# Side-chain swaps in a minibinder for Fas apoptotic inhibitory molecule 1

The target is Fas apoptotic inhibitory molecule 1 from Protostomia.

Target sequence: MTDKQDIVAHWSVPVHDRIYEIEFEHGTASGKRVIRVDGKEILRKNWMFSLVGKEIFDIGKFKCVINVEALGTFLYEYTLEVNGKSYEKFREEVAKKLKSWTTILDGQETRICLV

Starting minibinder: QELWIILKAEEVDKDGQKIKVRPEASLGYSVKAEMYRLKDGRYKLTVWLRKRKEPKAPFKPYTLILPAEGNN

Predicted complex (target, then binder):
Amino acid sequence: MTDKQDIVAHWSVPVHDRIYEIEFEHGTASGKRVIRVDGKEILRKNWMFSLVGKEIFDIGKFKCVINVEALGTFLYEYTLEVNGKSYEKFREEVAKKLKSWTTILDGQETRICLV
Amino acid sequence: QELWIILKAEEVDKDGQKIKVRPEASLGYSVKAEMYRLKDGRYKLTVWLRKRKEPKAPFKPYTLILPAEGNN
Repeated sequence: MTDKQDIVAHWSVPVHDRIYEIEFEHGTASGKRVIRVDGKEILRKNWMFSLVGKEIFDIGKFKCVINVEALGTFLYEYTLEVNGKSYEKFREEVAKKLKSWTTILDGQETRICLV
Repeated sequence: QELWIILKAEEVDKDGQKIKVRPEASLGYSVKAEMYRLKDGRYKLTVWLRKRKEPKAPFKPYTLILPAEGNN
């Protein structure tokens, strides 16, 4: 059972013909780091000396890095890189390689991609 | 947060109209989809969406007419 109080970030990574859902937990006292991909825990560190840093992992053939940076007192920024590109740039490149459309469904900005 | 729906095209019927797609959605949605290629080259797409956290809710349909070349 996932402790949702420590989930600090979530990314949907579209690749070719599927979407990987990444959840990241960060303990701001313990330095705990947990990474789940599609609900499956792939990395757990229950205690870390440093509260910031990088976590490197793979999703299939894609090399991913979660960066944890301090923005100030009690404030952290969590970013994802995929194959050395920012998450946003990676998604844009996927959208450009595929025939895609943008719209609004259920009140959500939506991108539809045909593979 | 942007919702992504990926449609993997698997087969087209003998008449070249119905595109069999395997859909997948982000942001915790369950998705179903039906897709057709219209004679003018546009696509008719119906998607049904439901939040995964609400499995007893009915799927909500959305029908779209999509340009042939996309609009990304």

All structures and binding outcomes here are computational predictions, and none has been measured.

## Step 1: L to K at position 7, L to Y at position 66

The pair ranks far lower than the starting design, which stays the running best. In the original binder, L7 touches target I112 and forms backbone hydrogen bonds with C113 and V115, while L66 rests against target W101. The variant cannot be placed reliably, so its contacts are unknown. A charge in a hydrophobic patch is a plausible problem, but neither swap is isolated.

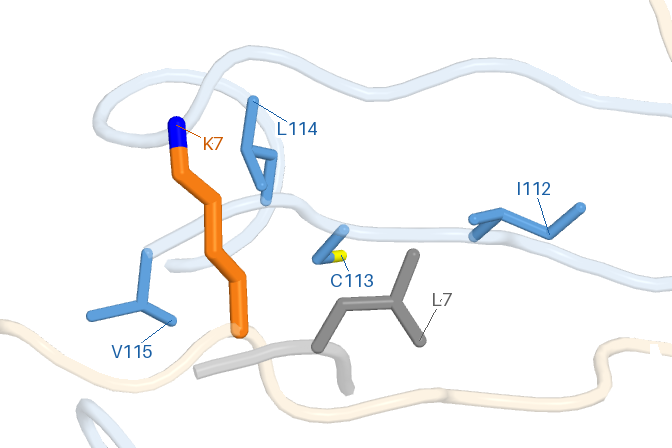
L (gray) to K (orange) at position 7, overlaid on the earlier pose, with target I112, C113, L114 and V115 in blue. Throughout, dashed lines are the polar contacts of just the one model drawn; only those that persist from model to model count as bonds in the text.

## Step 2: K to T at position 51, P to D at position 67

These swaps are predicted to be harmless, but bring no gain and are dropped. Binder position 51 gives up only a glancing contact with target D106. Binder D67 loses proline's packing against target W101 but keeps the backbone hydrogen bond, suggesting that the proline ring is dispensable.

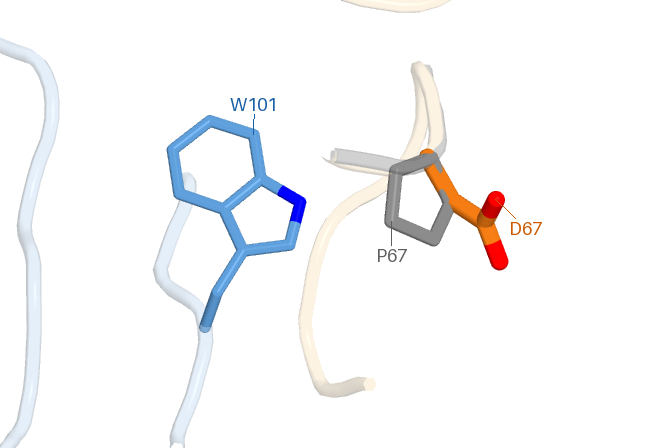
P to D at position 67, beside target W101.

## Step 3: I to H at position 6, L to F at position 27, K to L at position 51

The ranking hardly moves, and the running best stands. Binder H6 keeps target P14 and I19 as neighbors, trading D17 and R18 for C113 and V115. Binder F27 settles against target H10 and E21, while L51 finds no steady partner. The new contacts may merely offset the lost ones.

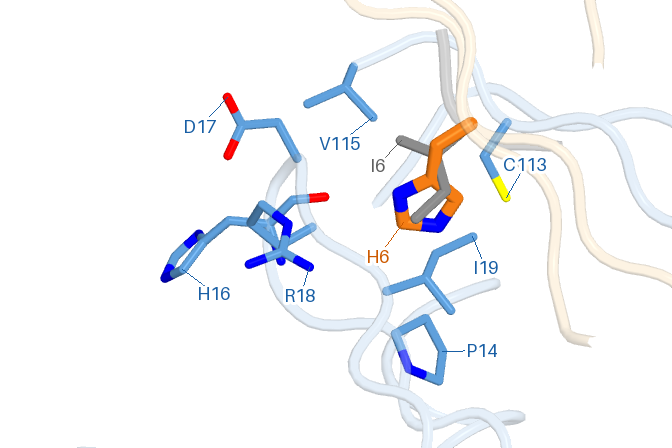
I to H at position 6, among target P14, D17, R18, I19, C113 and V115.

## Step 4: I to L at position 6, S to A at position 30

This variant ranks higher and becomes the running best. Binder L6 still touches target D17, R18 and I19, and reaches C113 in place of P14. Leucine branches farther from the backbone than isoleucine and may fit better here. Binder position 30 has no steady target contact before or after, though an indirect contribution is possible. The gain comes despite binder K8 losing its salt bridge to target D17.

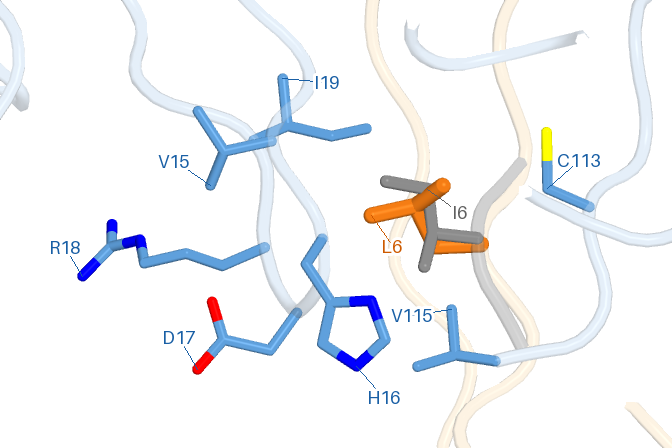
I to L at position 6, with target D17, R18, I19 and C113.

## Step 5: K to N at position 51, N to A at position 71

The predicted effect is neutral, and neither swap is kept. Binder position 51 again loses its light touch on target D106. Binder A71 preserves the hydrogen bond to target S100, which joins backbone to backbone and so need not depend on asparagine.

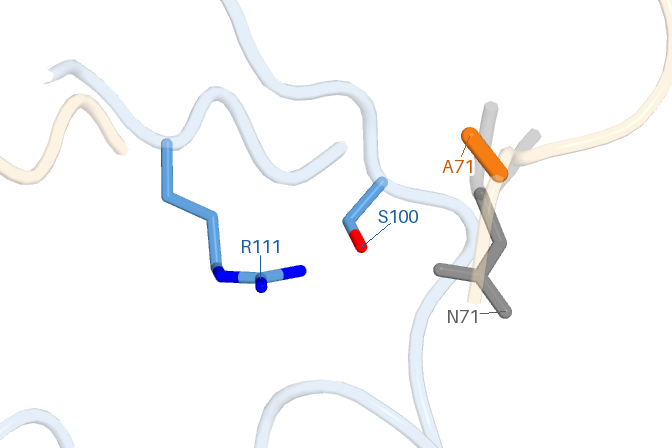
N to A at position 71, near target S100 and R111.

## Step 6: V to T at position 12, E to Q at position 24, A to P at position 68

Together these rank about level with the running best, which stays. Binder Q24 loses contact with target R18 but still lies against I19 and hydrogen-bonds to its backbone. Binder P68 retains the backbone bond to target K99, and position 12 stays out of steady contact.

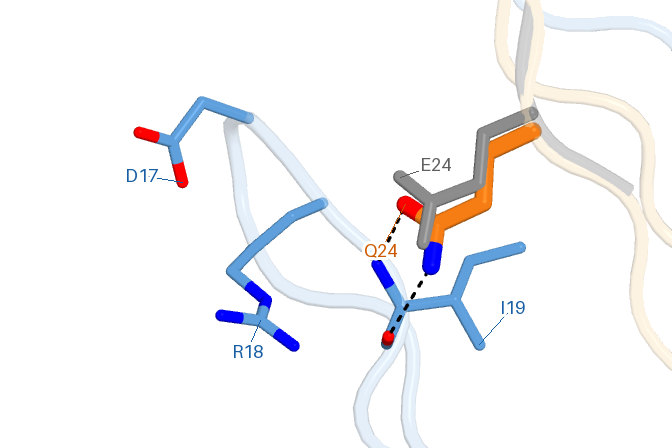
E to Q at position 24, beside target D17, R18 and I19.

## Step 7: Q to D at position 1, E to Q at position 24, K to R at position 32

The combination is predicted to be helpful, and all three swaps enter the running best. Binder D1 only grazes target Q108, and binder R32, like the lysine before it, has no steady partner. Binder Q24 keeps glutamate's contacts with target R18 and I19.

Elsewhere, binder K8 regains its salt bridge to target D17. Removing a nearby negative charge might favor that bridge, but the same swap brings no gain in step 6, so the credit stays with the set.

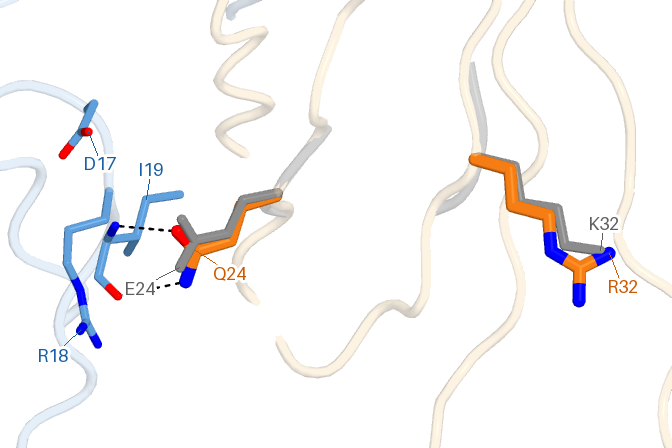
E to Q at position 24 and K to R at position 32, with target D17, R18 and I19.

## Step 8: W to M at position 4, L to Y at position 66, N to Y at position 72

This design ranks far lower and is discarded. Binder W4 spans target P14, R91, V94, A95, R111 and C113, whereas the slimmer methionine reaches only P14, I19 and R91. Binder Y66 still meets target W101, but binder P67 and N71 stop packing there, and position 72 loses its faint contacts. Losing the broad indole ring probably matters, and disruption around W101 may add to it.

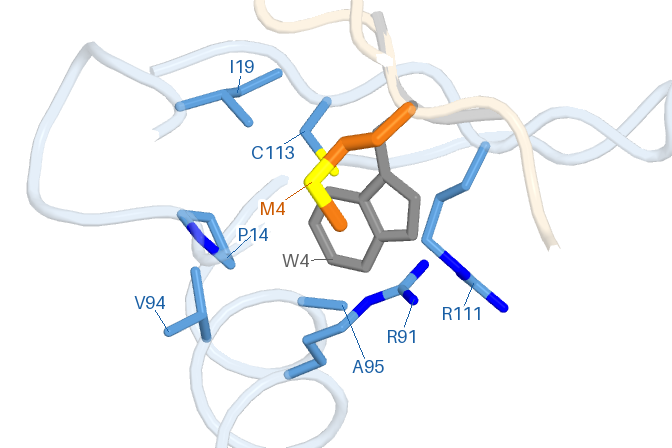
W to M at position 4, among target P14, I19, R91, V94, A95, R111 and C113.

## Step 9: D to P at position 1, E to G at position 2, L to Q at position 66

The swaps are predicted to be very harmful and are not kept. Glycine removes binder E2's salt bridge to target R111 and its packing against T110 and R111. New backbone bonds from binder P1 and G2 to target R91 and E109 apparently do not compensate. Binder Q66 still touches target W101, though a polar amide may suit that ring less than leucine does.

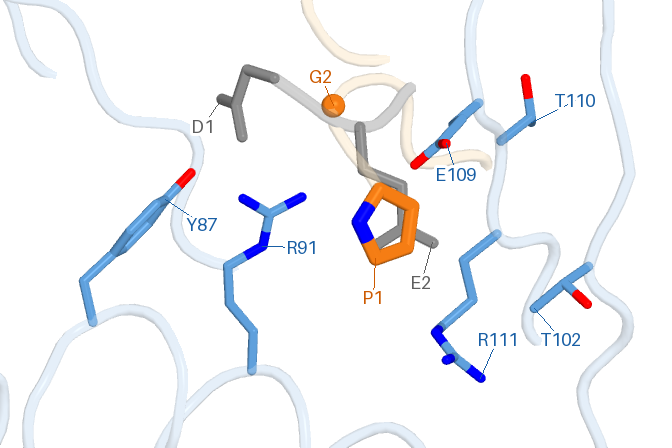
D to P at position 1 and E to G at position 2, near target R91, E109, T110 and R111.

## Step 10: E to R at position 2, S to E at position 26

The variant ranks lower, leaving the running best unchanged. Binder R2 forms a salt bridge with target E109 but puts positive charge beside R111, glutamate's former partner. Binder E26 gains a bridge to target R91 while losing serine's contact with I19. Repulsion and lost packing may outweigh the new bridges.

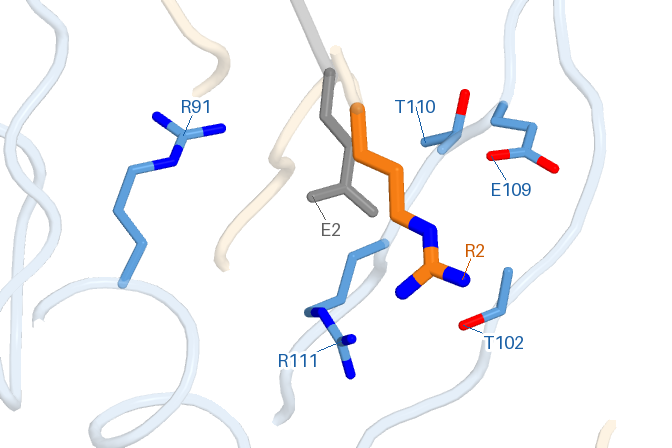
E to R at position 2, with target R91, E109 and R111.

## Step 11: L to Y at position 7, A to M at position 9, G to I at position 70

This set is predicted to be harmful and is dropped. Binder Y7 keeps its backbone bonds and extends to target W101. Binder M9 touches target L114 but lacks alanine's backbone bond to V115, and binder K8 parts from target D17. Binder position 70 remains peripheral. The added bulk may loosen this end of the strand pairing.

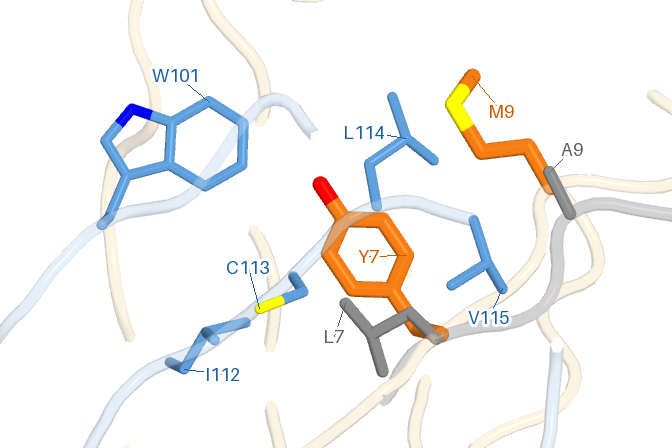
L to Y at position 7 and A to M at position 9, with target W101, I112, L114 and V115.

## Step 12: L to I at position 7, Q to Y at position 24, P to N at position 67

The result ranks lower, so nothing carries forward. Binder I7 keeps contact with target L114 but loses I112, and binder N67 holds target W101 only through a backbone bond. Binder Y24 lies along target D17, R18 and I19 without glutamine's hydrogen bond. Binder A9 also loses its bond to target V115. This step alone cannot separate these losses.

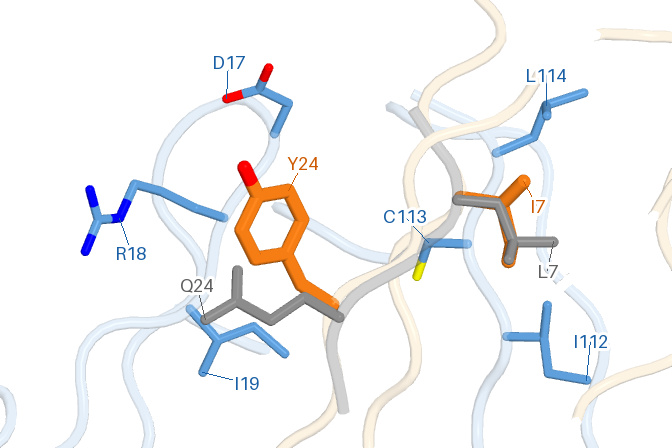
L to I at position 7 and Q to Y at position 24, with target D17, R18, I19, I112 and L114.

## Step 13: D to Y at position 1, Y to Q at position 29, P to I at position 67

These swaps rank far lower and are rejected. Binder Y29 both leans on target D106 and hydrogen-bonds to it, and glutamine does neither. Binder Y1 gains a backbone bond to target Q108, while binder I67 keeps only the backbone bond to target W101. Losing Y29 is a plausible cause, though the changes spread farther: binder W4 loses target V94, and binder A9 its bond to target V115.

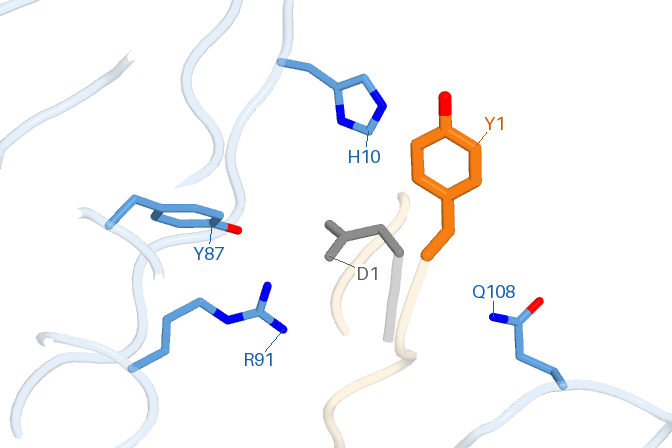
D to Y at position 1, near target H10, Y87, R91 and Q108.

## Step 14: L to I at position 7, P to N at position 67

The pair is predicted to be harmless, without displacing the running best. Binder I7 and N67 again give up packing against target I112 and W101 while keeping their backbone bonds. This is step 12 without Y24, which implicates the tyrosine in that drop, probably through the missing hydrogen bond to target I19.

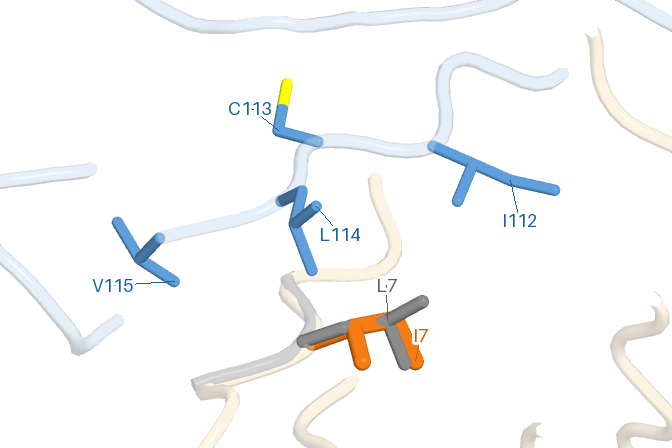
L to I at position 7, beside target I112, C113, L114 and V115.

## Step 15: L to Y at position 3, L to V at position 7, L to V at position 45

The design ranks lower and is set aside. Binder Y3 reproduces leucine's contacts, including target Q108 and T110. Binder V7 keeps its backbone bonds but no longer reaches target I112 or L114, and binder V45 also loses I112. Valines seem too short to cover this hydrophobic patch.

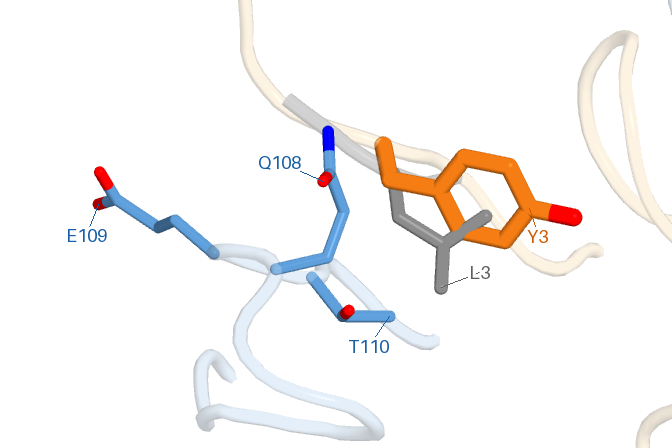
L to Y at position 3, with target Q108, E109 and T110.

## Step 16: Q to Y at position 24, A to P at position 33

Predicted to be harmful, this pair is not retained. Binder Y24 again adds contact with target D17 and forfeits the hydrogen bond to I19. Binder position 33 has no steady target contact in either form, although proline could disturb the strand it sits in.

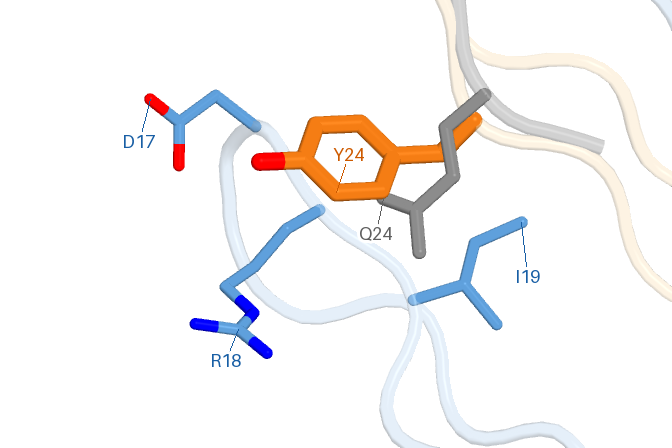
Q to Y at position 24, against target D17, R18 and I19.

## Step 17: Q to Y at position 24, A to P at position 68, E to D at position 69

This variant also ranks lower, and the running best holds. Binder Y24 touches target D17 and R18 but loses I19 entirely. Binder P68 keeps the backbone bond to target K99, which position 69 still only brushes. The tyrosine is again the likeliest cause.

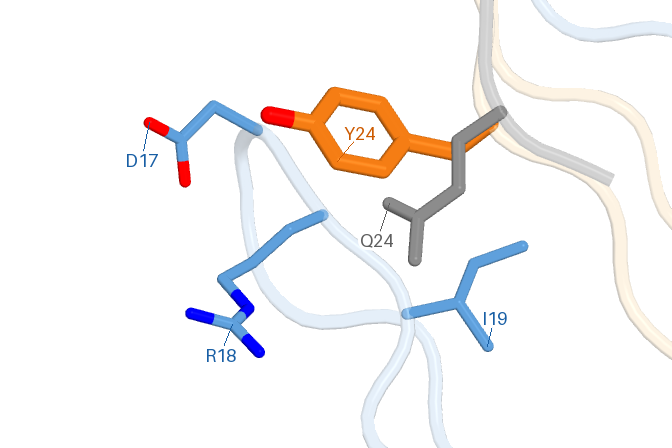
Q to Y at position 24, near target D17, R18 and I19.

## Step 18: D to F at position 1, A to I at position 9, L to H at position 45

The swaps are predicted to be harmful and are left behind. Binder F1 only skims the target, and binder I9 keeps the backbone bond to target V115. Binder H45 scarcely reaches target I112, while binder Y43 loses target L114. A more polar residue at position 45 may weaken this hydrophobic cluster.

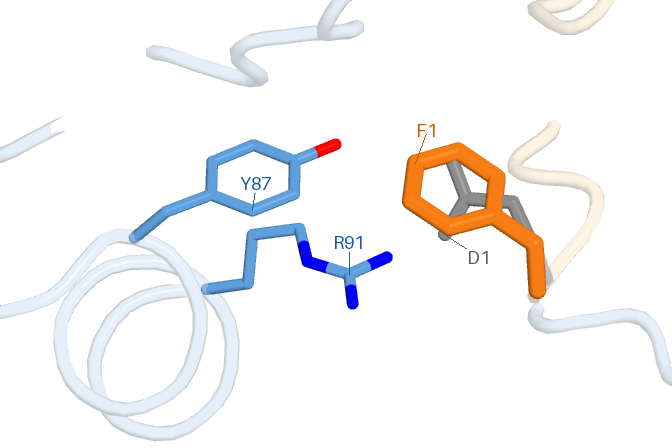
D to F at position 1, near target Y87 and R91.

## Step 19: L to F at position 6, A to R at position 25

The pair ranks far lower and is not adopted. Binder F6 keeps target I19 and C113, loses R18 and spreads to S12, P14 and V115. Binder position 25 remains marginal. Meanwhile binder K8 loses target D17, and binder W4 loses target V94. The larger ring may displace its neighbors, though arginine's share is unresolved.

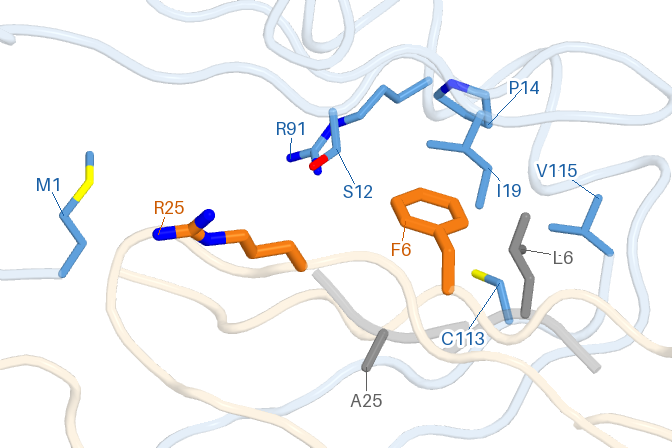
L to F at position 6 and A to R at position 25, with target S12, P14, I19, C113 and V115.

## The final design and what the target favors

The best design overall comes from step 7 and ranks far higher than the start, with a confidently predicted interface. It carries Q to D at position 1, I to L at position 6, E to Q at position 24, S to A at position 30 and K to R at position 32.

Final sequence: DELWILLKAEEVDKDGQKIKVRPQASLGYAVRAEMYRLKDGRYKLTVWLRKRKEPKAPFKPYTLILPAEGNN

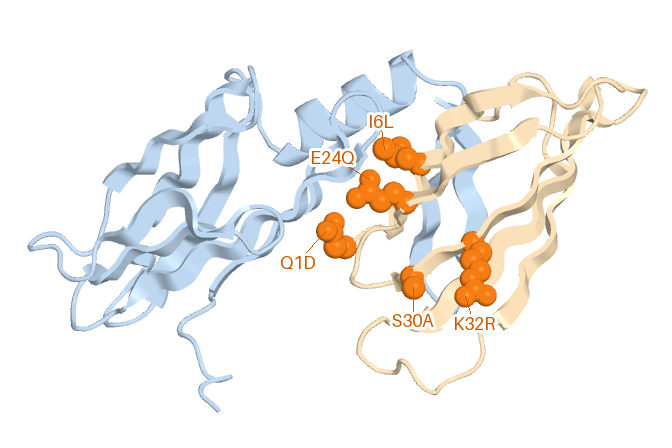
The final complex, with the target pale blue, the binder pale orange and the side chains changed from the start as orange spheres.

The predictions favor a binder strand whose positions 3, 5, 7 and 9 pair backbone to backbone with target E109, R111, C113 and V115. Around that pairing, they favor an acidic residue at binder position 2 facing target R111, a broad tryptophan at 4 and a medium-sized side chain, preferably leucine, at 6.

Target I112 and L114 appear best covered by leucine or isoleucine at binder position 7 and leucine at 45. Binder position 24 favors glutamine or glutamate, which can hydrogen-bond to the backbone of target I19. Binder Y29 on target D106 and binder L66 on target W101 also look worth keeping, whereas binder positions 51, 67 and 71 tolerate some change.

The clearest swap to avoid is tyrosine at binder position 24. On evidence from combined swaps only, the predictions also disfavor positive charge at 2 or 7, a smaller residue at 4, phenylalanine at 6, tyrosine at 7, and short or polar side chains facing target I112.